Client: The target is the sporulation protein YabP from Oscillospiraceae: MEEEKRHFITMENREKLTITEVEDVESFDEEKVVVYTSMGTMTVIGSEFRIHKLNVEDGQLVIEGEIDEIKYSQTRETSNQGGFFSRLFQ

The starting minibinder is: GPIEADLYLRVDEKETPDQILIKAFRLIKEMRKKGIIIPPIVLIPNYKSKRYEILLEDNDLYAEEIN

Computed backbone of the complex, before any changes:
Amino acid sequence: MEEEKRHFITMENREKLTITEVEDVESFDEEKVVVYTSMGTMTVIGSEFRIHKLNVEDGQLVIEGEIDEIKYSQTRETSNQGGFFSRLFQ
Amino acid sequence: GPIEADLYLRVDEKETPDQILIKAFRLIKEMRKKGIIIPPIVLIPNYKSKRYEILLEDNDLYAEEIN
């Protein structure tokens, strides 16, 4: 049995975005979503955003709306540090 | 089969279903960090009411909004 522990995103028609390994959702509104992932902080810009579902087991977040921009705003940290330590040592 | 469980969240009347669902996500992760055994959960917001649904892998869980 295959176990998937990788961060990836998939997007359908710029209307549905699936994000994996979400560690926390910093903020969510209809035009902007900011999430902490295992590969860094991810910002999604668009309109009419709503959460379709959120799987707590693997951190899968599915967003619906119109997606205009996806960017990562922090340098990716190594797996042995994670985002948690960044917050502690600022 | 899966065990039905009640989750109670303190919510503000101004909070959207998305914000409530995010609070549930954080709560469940905190409970798992403390070693509480919680079955797999998929959170699905209900935008047509002030209630939200929590799905277990094979069954639904329901949570109530608490003011």
């Amino acid at each position: 049995m295959e176990e998937e522990k990788r961060h990836f995103i998939t997007m359908e028609n710029r209307e549905k975005l699936t994000i994996t390994e979400v560690e926390d959702v910093e903020s969510f509104d209809e035009e902007k979503v900011v999430v902490y992932t295992s590969m860094g902080t991810m910002t999604v810009i668009g309109s009419e955003f709503r959460i379709h579902k959120l799987n707590v087991e693997d951190g899968q977040l599915v967003i619906e709306g119109e997606i205009d921009e996806i960017k990562y705003s922090q340098t990716r940290e190594t797996s042995n540090q994670g985002g948690f330590f960044s917050r502690l040592f600022q | 089969g899966p065990i039905e469980a009640d989750l109670y969240l303190r919510v503000d009347e101004k909070e959207t279903p998305d914000q409530i669902l995010i609070k549930a996500f954080r709560l469940i992760k905190e409970m798992r960090k403390k070693g509480i055994i919680i079955p797999p959960i998929v959170l699905i917001p209900n935008y047509k009411s002030k209630r939200y649904e929590i799905l277990l892998e094979d069954n639904d869980l329901y949570a109530e909004e608490i003011n």

How does it sit?

Consultant: Every structure and outcome discussed here is computed, not measured. The binder's first helix lays Leu21, Ile22, Phe25 and Ile28 across a hydrophobic patch formed by target Val25, Phe28, Ile51, Leu54 and Val56. Binder Asp18, Arg26 and Lys29 hydrogen-bond to the target's backbone, while Arg26 and Arg32 form salt bridges with target Asp24 and Glu57. In a binder loop, Ile41 and Leu43 pair backbone to backbone with target Val56 and Leu54.

Client: What does the first step, I44V, do?

Consultant: Predicted binding is essentially unchanged. Either side chain in this binder loop only grazes target His52 and Lys53, so the start remains the running best.

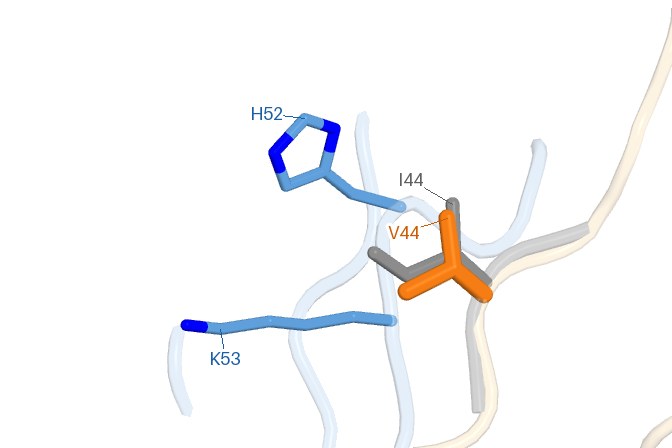
I44V beside target His52 and Lys53, with the old side chain gray, the new one orange and target residues blue. Throughout, dashed lines are the polar contacts of just the one model drawn; a bond that most other predictions lack is treated as absent in the text.

Client: And V42P?

Consultant: It comes out far ahead in the prediction and is carried forward. Binder Val42 rests against target Lys53 and Asn55, whereas proline makes no lasting contact. The pose shifts, and target Val56 takes its backbone hydrogen bond from binder Asn59 instead of Ile41. Binder Arg32 loses its salt bridge, while Asp18 reaches target Arg50. Proline may help indirectly by restricting the loop's shape.

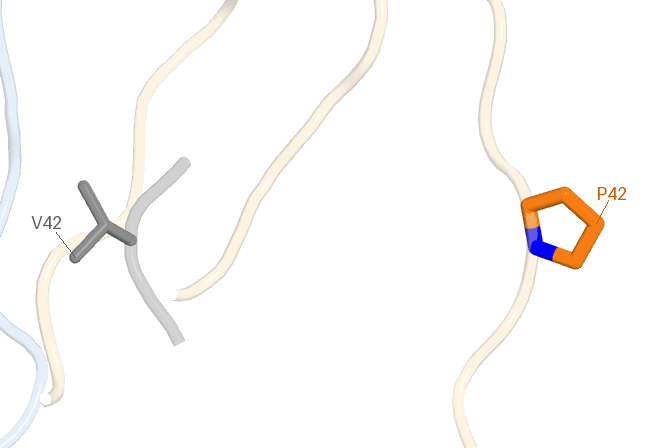
V42P, with the old binder laid onto the new pose.

Client: What about P40R?

Consultant: It is superior by the score and joins the running best. Neither loop residue touches the target consistently, so contacts don't explain the gain.

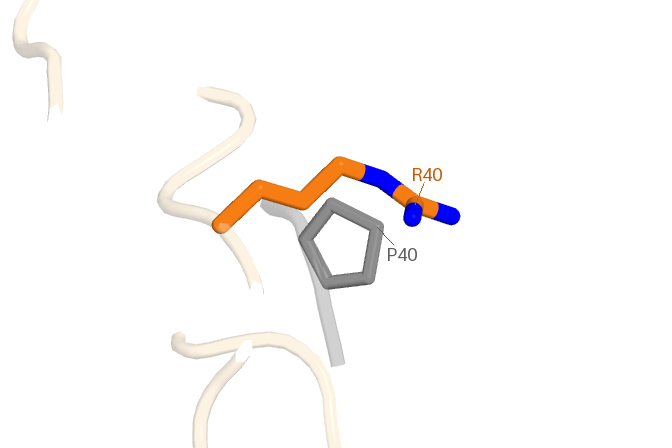
The binder mutation P40R.

Client: How does D18R fare?

Consultant: It is predicted to bind worse. On the binder helix, Asp18 pairs with target Arg50 and hydrogen-bonds to the backbone of Ile51. Arginine gives up both and bonds to target Phe28's backbone instead, apparently a poor exchange.

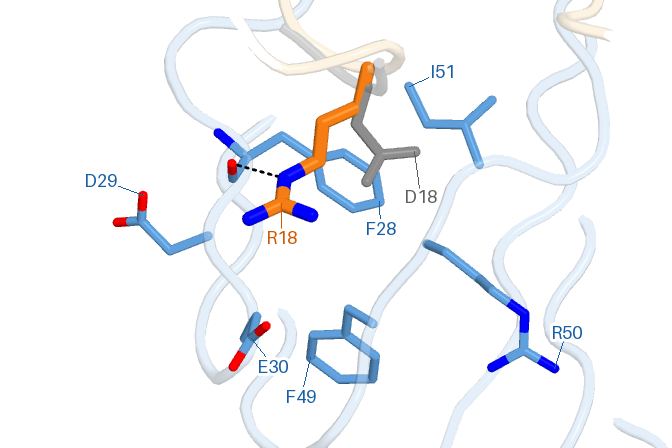
D18R among target Phe28, Asp29, Glu30, Arg50 and Ile51.

Client: Suppose D18Y comes with I28P.

Consultant: The calculation strongly disfavors the pair. Tyrosine still lies against target Phe28, Arg50 and Ile51, but without aspartate's polar bonds. Binder Pro28 loses isoleucine's contact with target Val56 and may distort the helix. Either mutation could dominate.

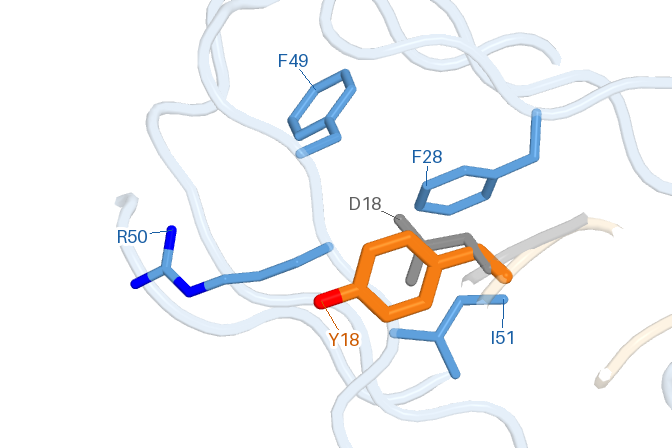
D18Y with target Phe28, Phe49, Arg50 and Ile51.

Client: And D18G with F25L?

Consultant: That falls far behind in the prediction, with no reliable placement of the binder. Glycine removes the aspartate side chain, and leucine replaces a ring that covers target Leu54, Asn55 and Val56. Both losses plausibly matter, but the new contacts are unknown.

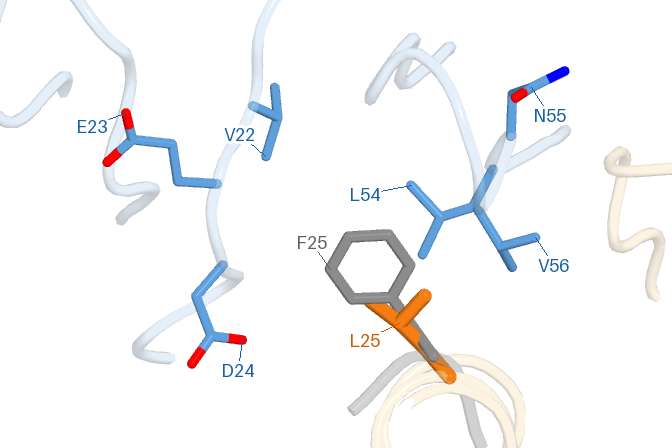
F25L, with target residues including Leu54, Asn55 and Val56.

Client: What happens with L61E?

Consultant: Predicted binding is sharply reduced. Leu61, on the binder's second strand, pairs its backbone with target Leu54 and leans on Val56. With glutamate the pose is uncertain, perhaps because a charge is costly beside these hydrophobic residues.

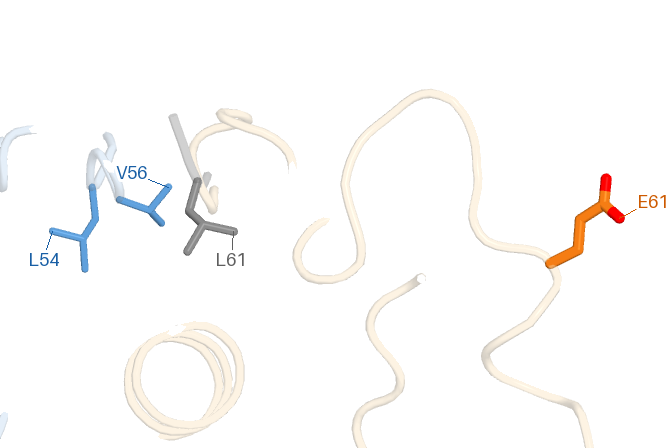
L61E laid onto the earlier pose, beside target Leu54 and Val56.

Client: What does D18V give?

Consultant: It is inferior by the score. Valine touches target Phe28 and Ile51, but its side chain cannot make polar bonds. Binder Ile22 also loses contact with those same residues.

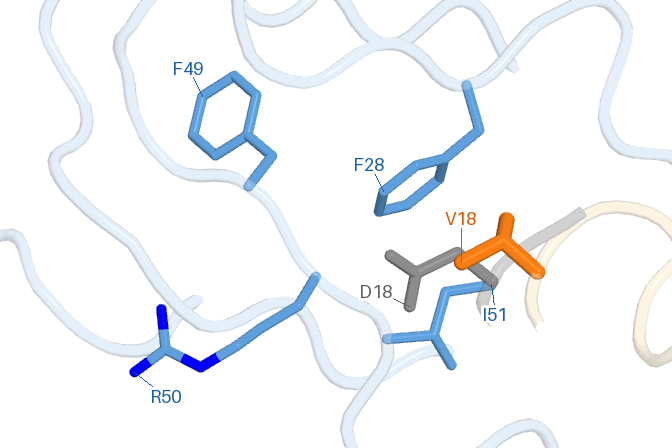
D18V near target Phe28, Phe49, Arg50 and Ile51.

Client: How about D58L together with D60S?

Consultant: They are predicted to bind much worse. Asp60, on the binder's second strand, forms a salt bridge with target Lys53 and a hydrogen bond with Asn55; serine keeps neither. In the binder loop, Asp58 only brushes target Asn55, and leucine finds no stable partner. D60S seems the likelier cause, though this step doesn't isolate it.

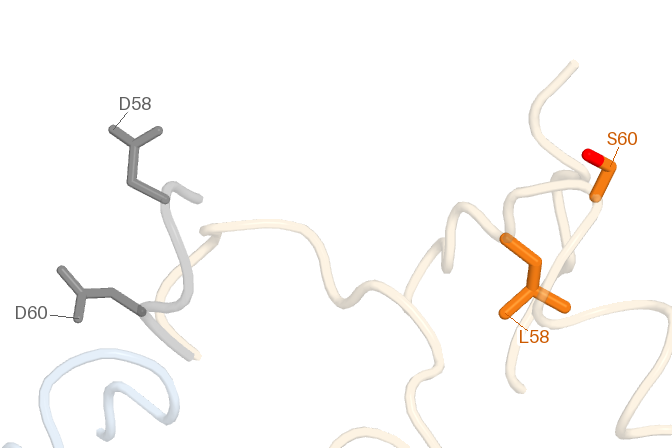
D60S and D58L, with the old binder laid onto the new pose.

Client: And D18I?

Consultant: It is far inferior by the score. As with valine, the polar bonds disappear and binder Ile22 parts from target Phe28 and Ile51. Hydrophobic contact seems no substitute for aspartate's bonds, although the contacts don't explain why isoleucine costs more than valine.

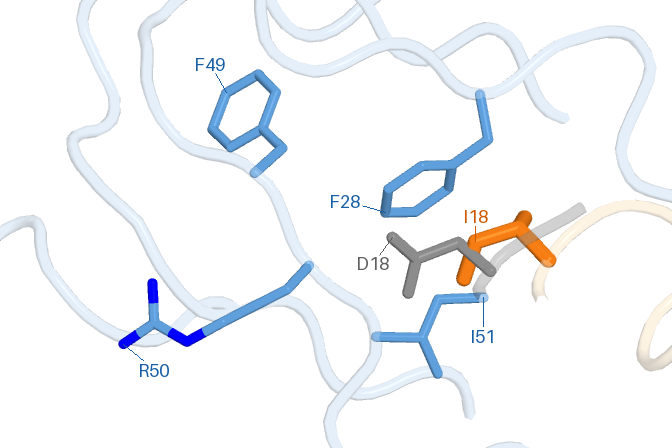
D18I alongside target Phe28, Phe49, Arg50 and Ile51.

Client: What comes of R26M with Y62N?

Consultant: The combination is heavily disfavored by the calculation. Methionine on the binder helix still touches target Asp24, but loses arginine's salt bridge to it and the hydrogen bond to target Val25's backbone. On the binder strand, Tyr62 lies against target Lys53, which asparagine scarcely reaches. Both mutations may contribute.

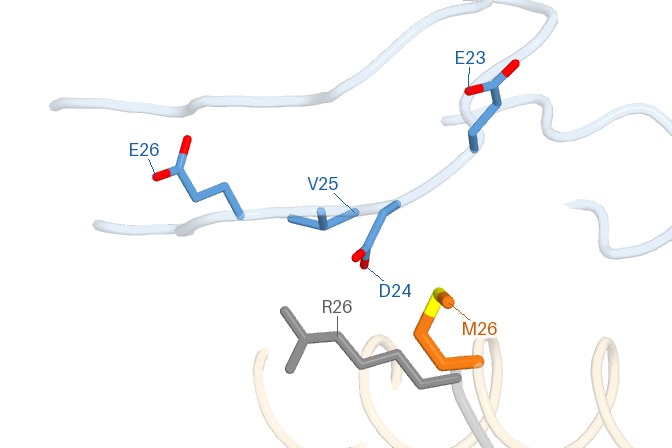
R26M facing target Glu23, Asp24, Val25 and Glu26.

Client: And F25W with D58S?

Consultant: Predicted binding is improved, and both enter the running best. Tryptophan keeps phenylalanine's contacts with target Leu54 and Val56, extends to Val22 and Asp24, and hydrogen-bonds to the backbone of Asn55. Binder Lys29, Arg32 and Leu56 also close around target Val56. Binder Ser58, like aspartate, only skims target Asn55. The larger ring and its NH group are the likelier explanation, but neither mutation is tested alone.

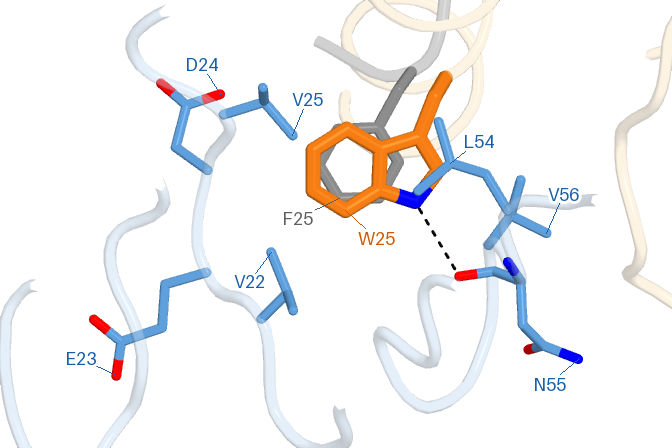
F25W amid target Val22, Asp24, Leu54, Asn55 and Val56.

Client: What does R10K do?

Consultant: It is about level by the score and isn't kept. Neither residue at this binder loop position engages the target steadily.

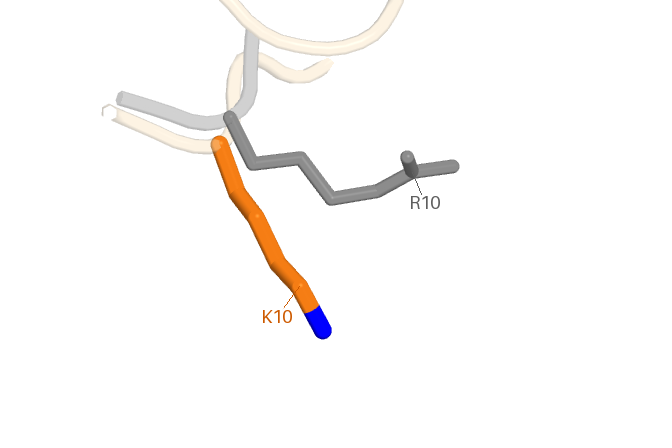
The binder mutation R10K.

Client: How do L21E and R26K fare together?

Consultant: They come out far behind in the prediction. Lysine preserves arginine's bonds to target Asp24 and Val25. Binder Leu21 sits against target Ile51, whereas glutamate meets Leu54, and binder Lys29 and Arg32 slip off target Val56. A charge on the hydrophobic patch is the probable problem, though lysine may share the cost.

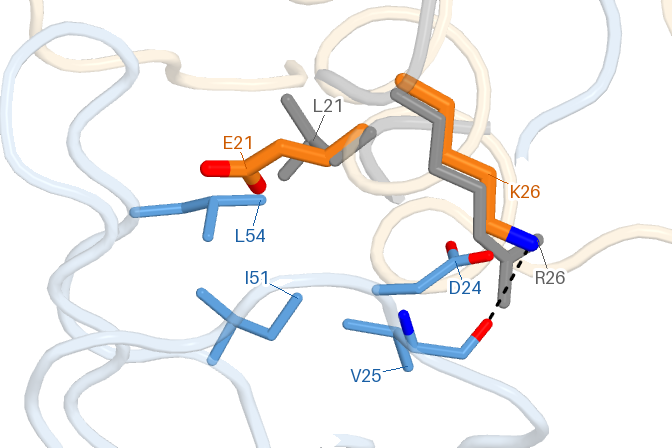
R26K and L21E near target Asp24, Val25, Ile51 and Leu54, with the old binder laid onto the new pose.

Client: What about L56K?

Consultant: It is predicted to bind far worse. Leu56, on the binder's first strand, touches target Val56, and lysine does not hold that contact. Binder Leu61 also stops resting against target Leu54, and binder Arg32 loses its salt bridge to target Glu57, which the running best has regained. The leucine appears to support a hydrophobic cluster.

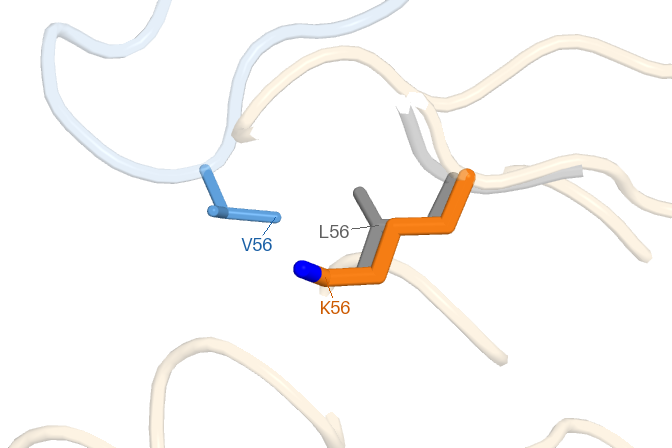
L56K next to target Val56.

Client: And E64R?

Consultant: The calculation disfavors it. Neither residue, on the binder's second strand, has a persistent target contact, so the interface offers no explanation.

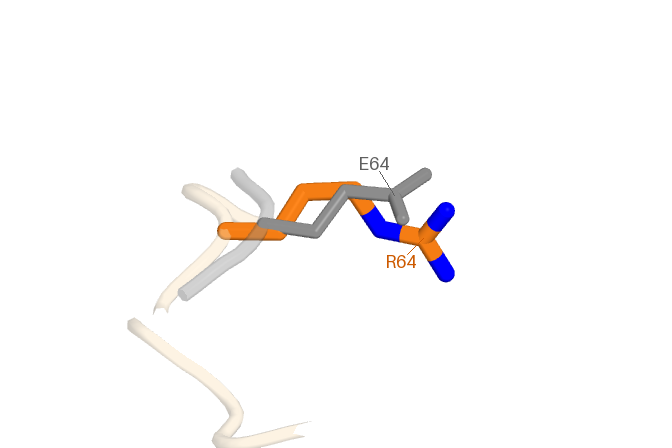
The binder mutation E64R.

Client: What happens with K29E and R32I?

Consultant: Predicted binding is greatly reduced. On the binder helix, Glu29 loses lysine's hydrogen bond to target Glu23's backbone and hardly reaches Val56. Binder Ile32 still touches target Val56 but cannot form the salt bridge with Glu57. This acidic region probably prefers positive partners, though the two effects can't be separated.

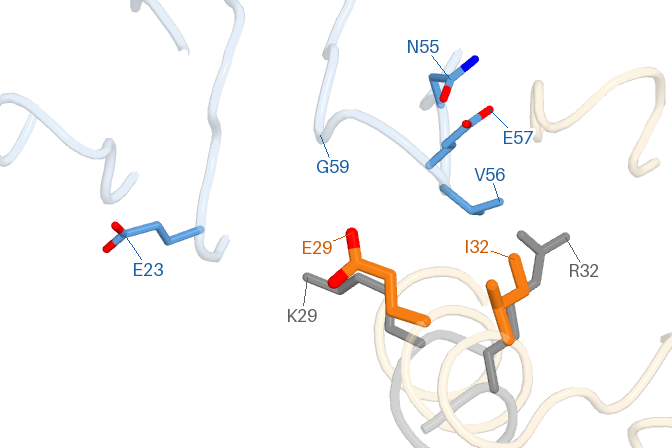
K29E and R32I with target Glu23, Asn55, Val56, Glu57 and Gly59.

Client: Which design is best overall?

Consultant: The one carrying V42P, P40R, F25W and D58S, which is far superior to the start by the score and has a confidently predicted interface: GPIEADLYLRVDEKETPDQILIKAWRLIKEMRKKGIIIPRIPLIPNYKSKRYEILLESNDLYAEEIN

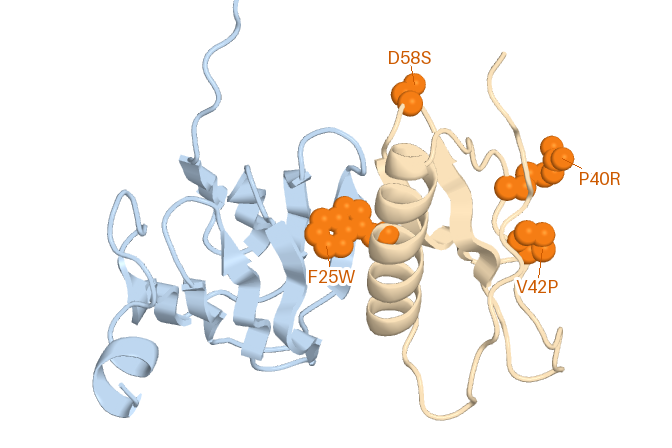
The final complex, with the target pale blue, the binder pale orange and side chains that differ from the start as orange spheres.

Client: So what does this target want from a binder?

Consultant: The predictions favor a hydrophobic center bordered by specific polar bonds. Binder Leu21, Ile22, Trp25, Ile28, Leu56 and Leu61 cover the target patch running from Phe28 and Ile51 to Leu54 and Val56, with a large aromatic at binder position 25.

Around it, they favor binder Asp18 for the backbone of target Ile51 near Arg50, and binder Asp60 for target Lys53 and Asn55, with binder Tyr62 alongside. Positive side chains at binder positions 26, 29 and 32 meet target Asp24, the Glu23 backbone and Glu57. Apart from Asp18, these polar preferences rest on paired mutations. Binder Asn59 and Leu61 supply backbone pairing with target Val56 and Leu54, while binder Pro42 and Arg40 are favored without steady contact.

The predictions argue against replacing binder Asp18, putting charges at its hydrophobic positions 56, 61 and probably 21, and, less certainly, placing proline in the helix or stripping away the charged border.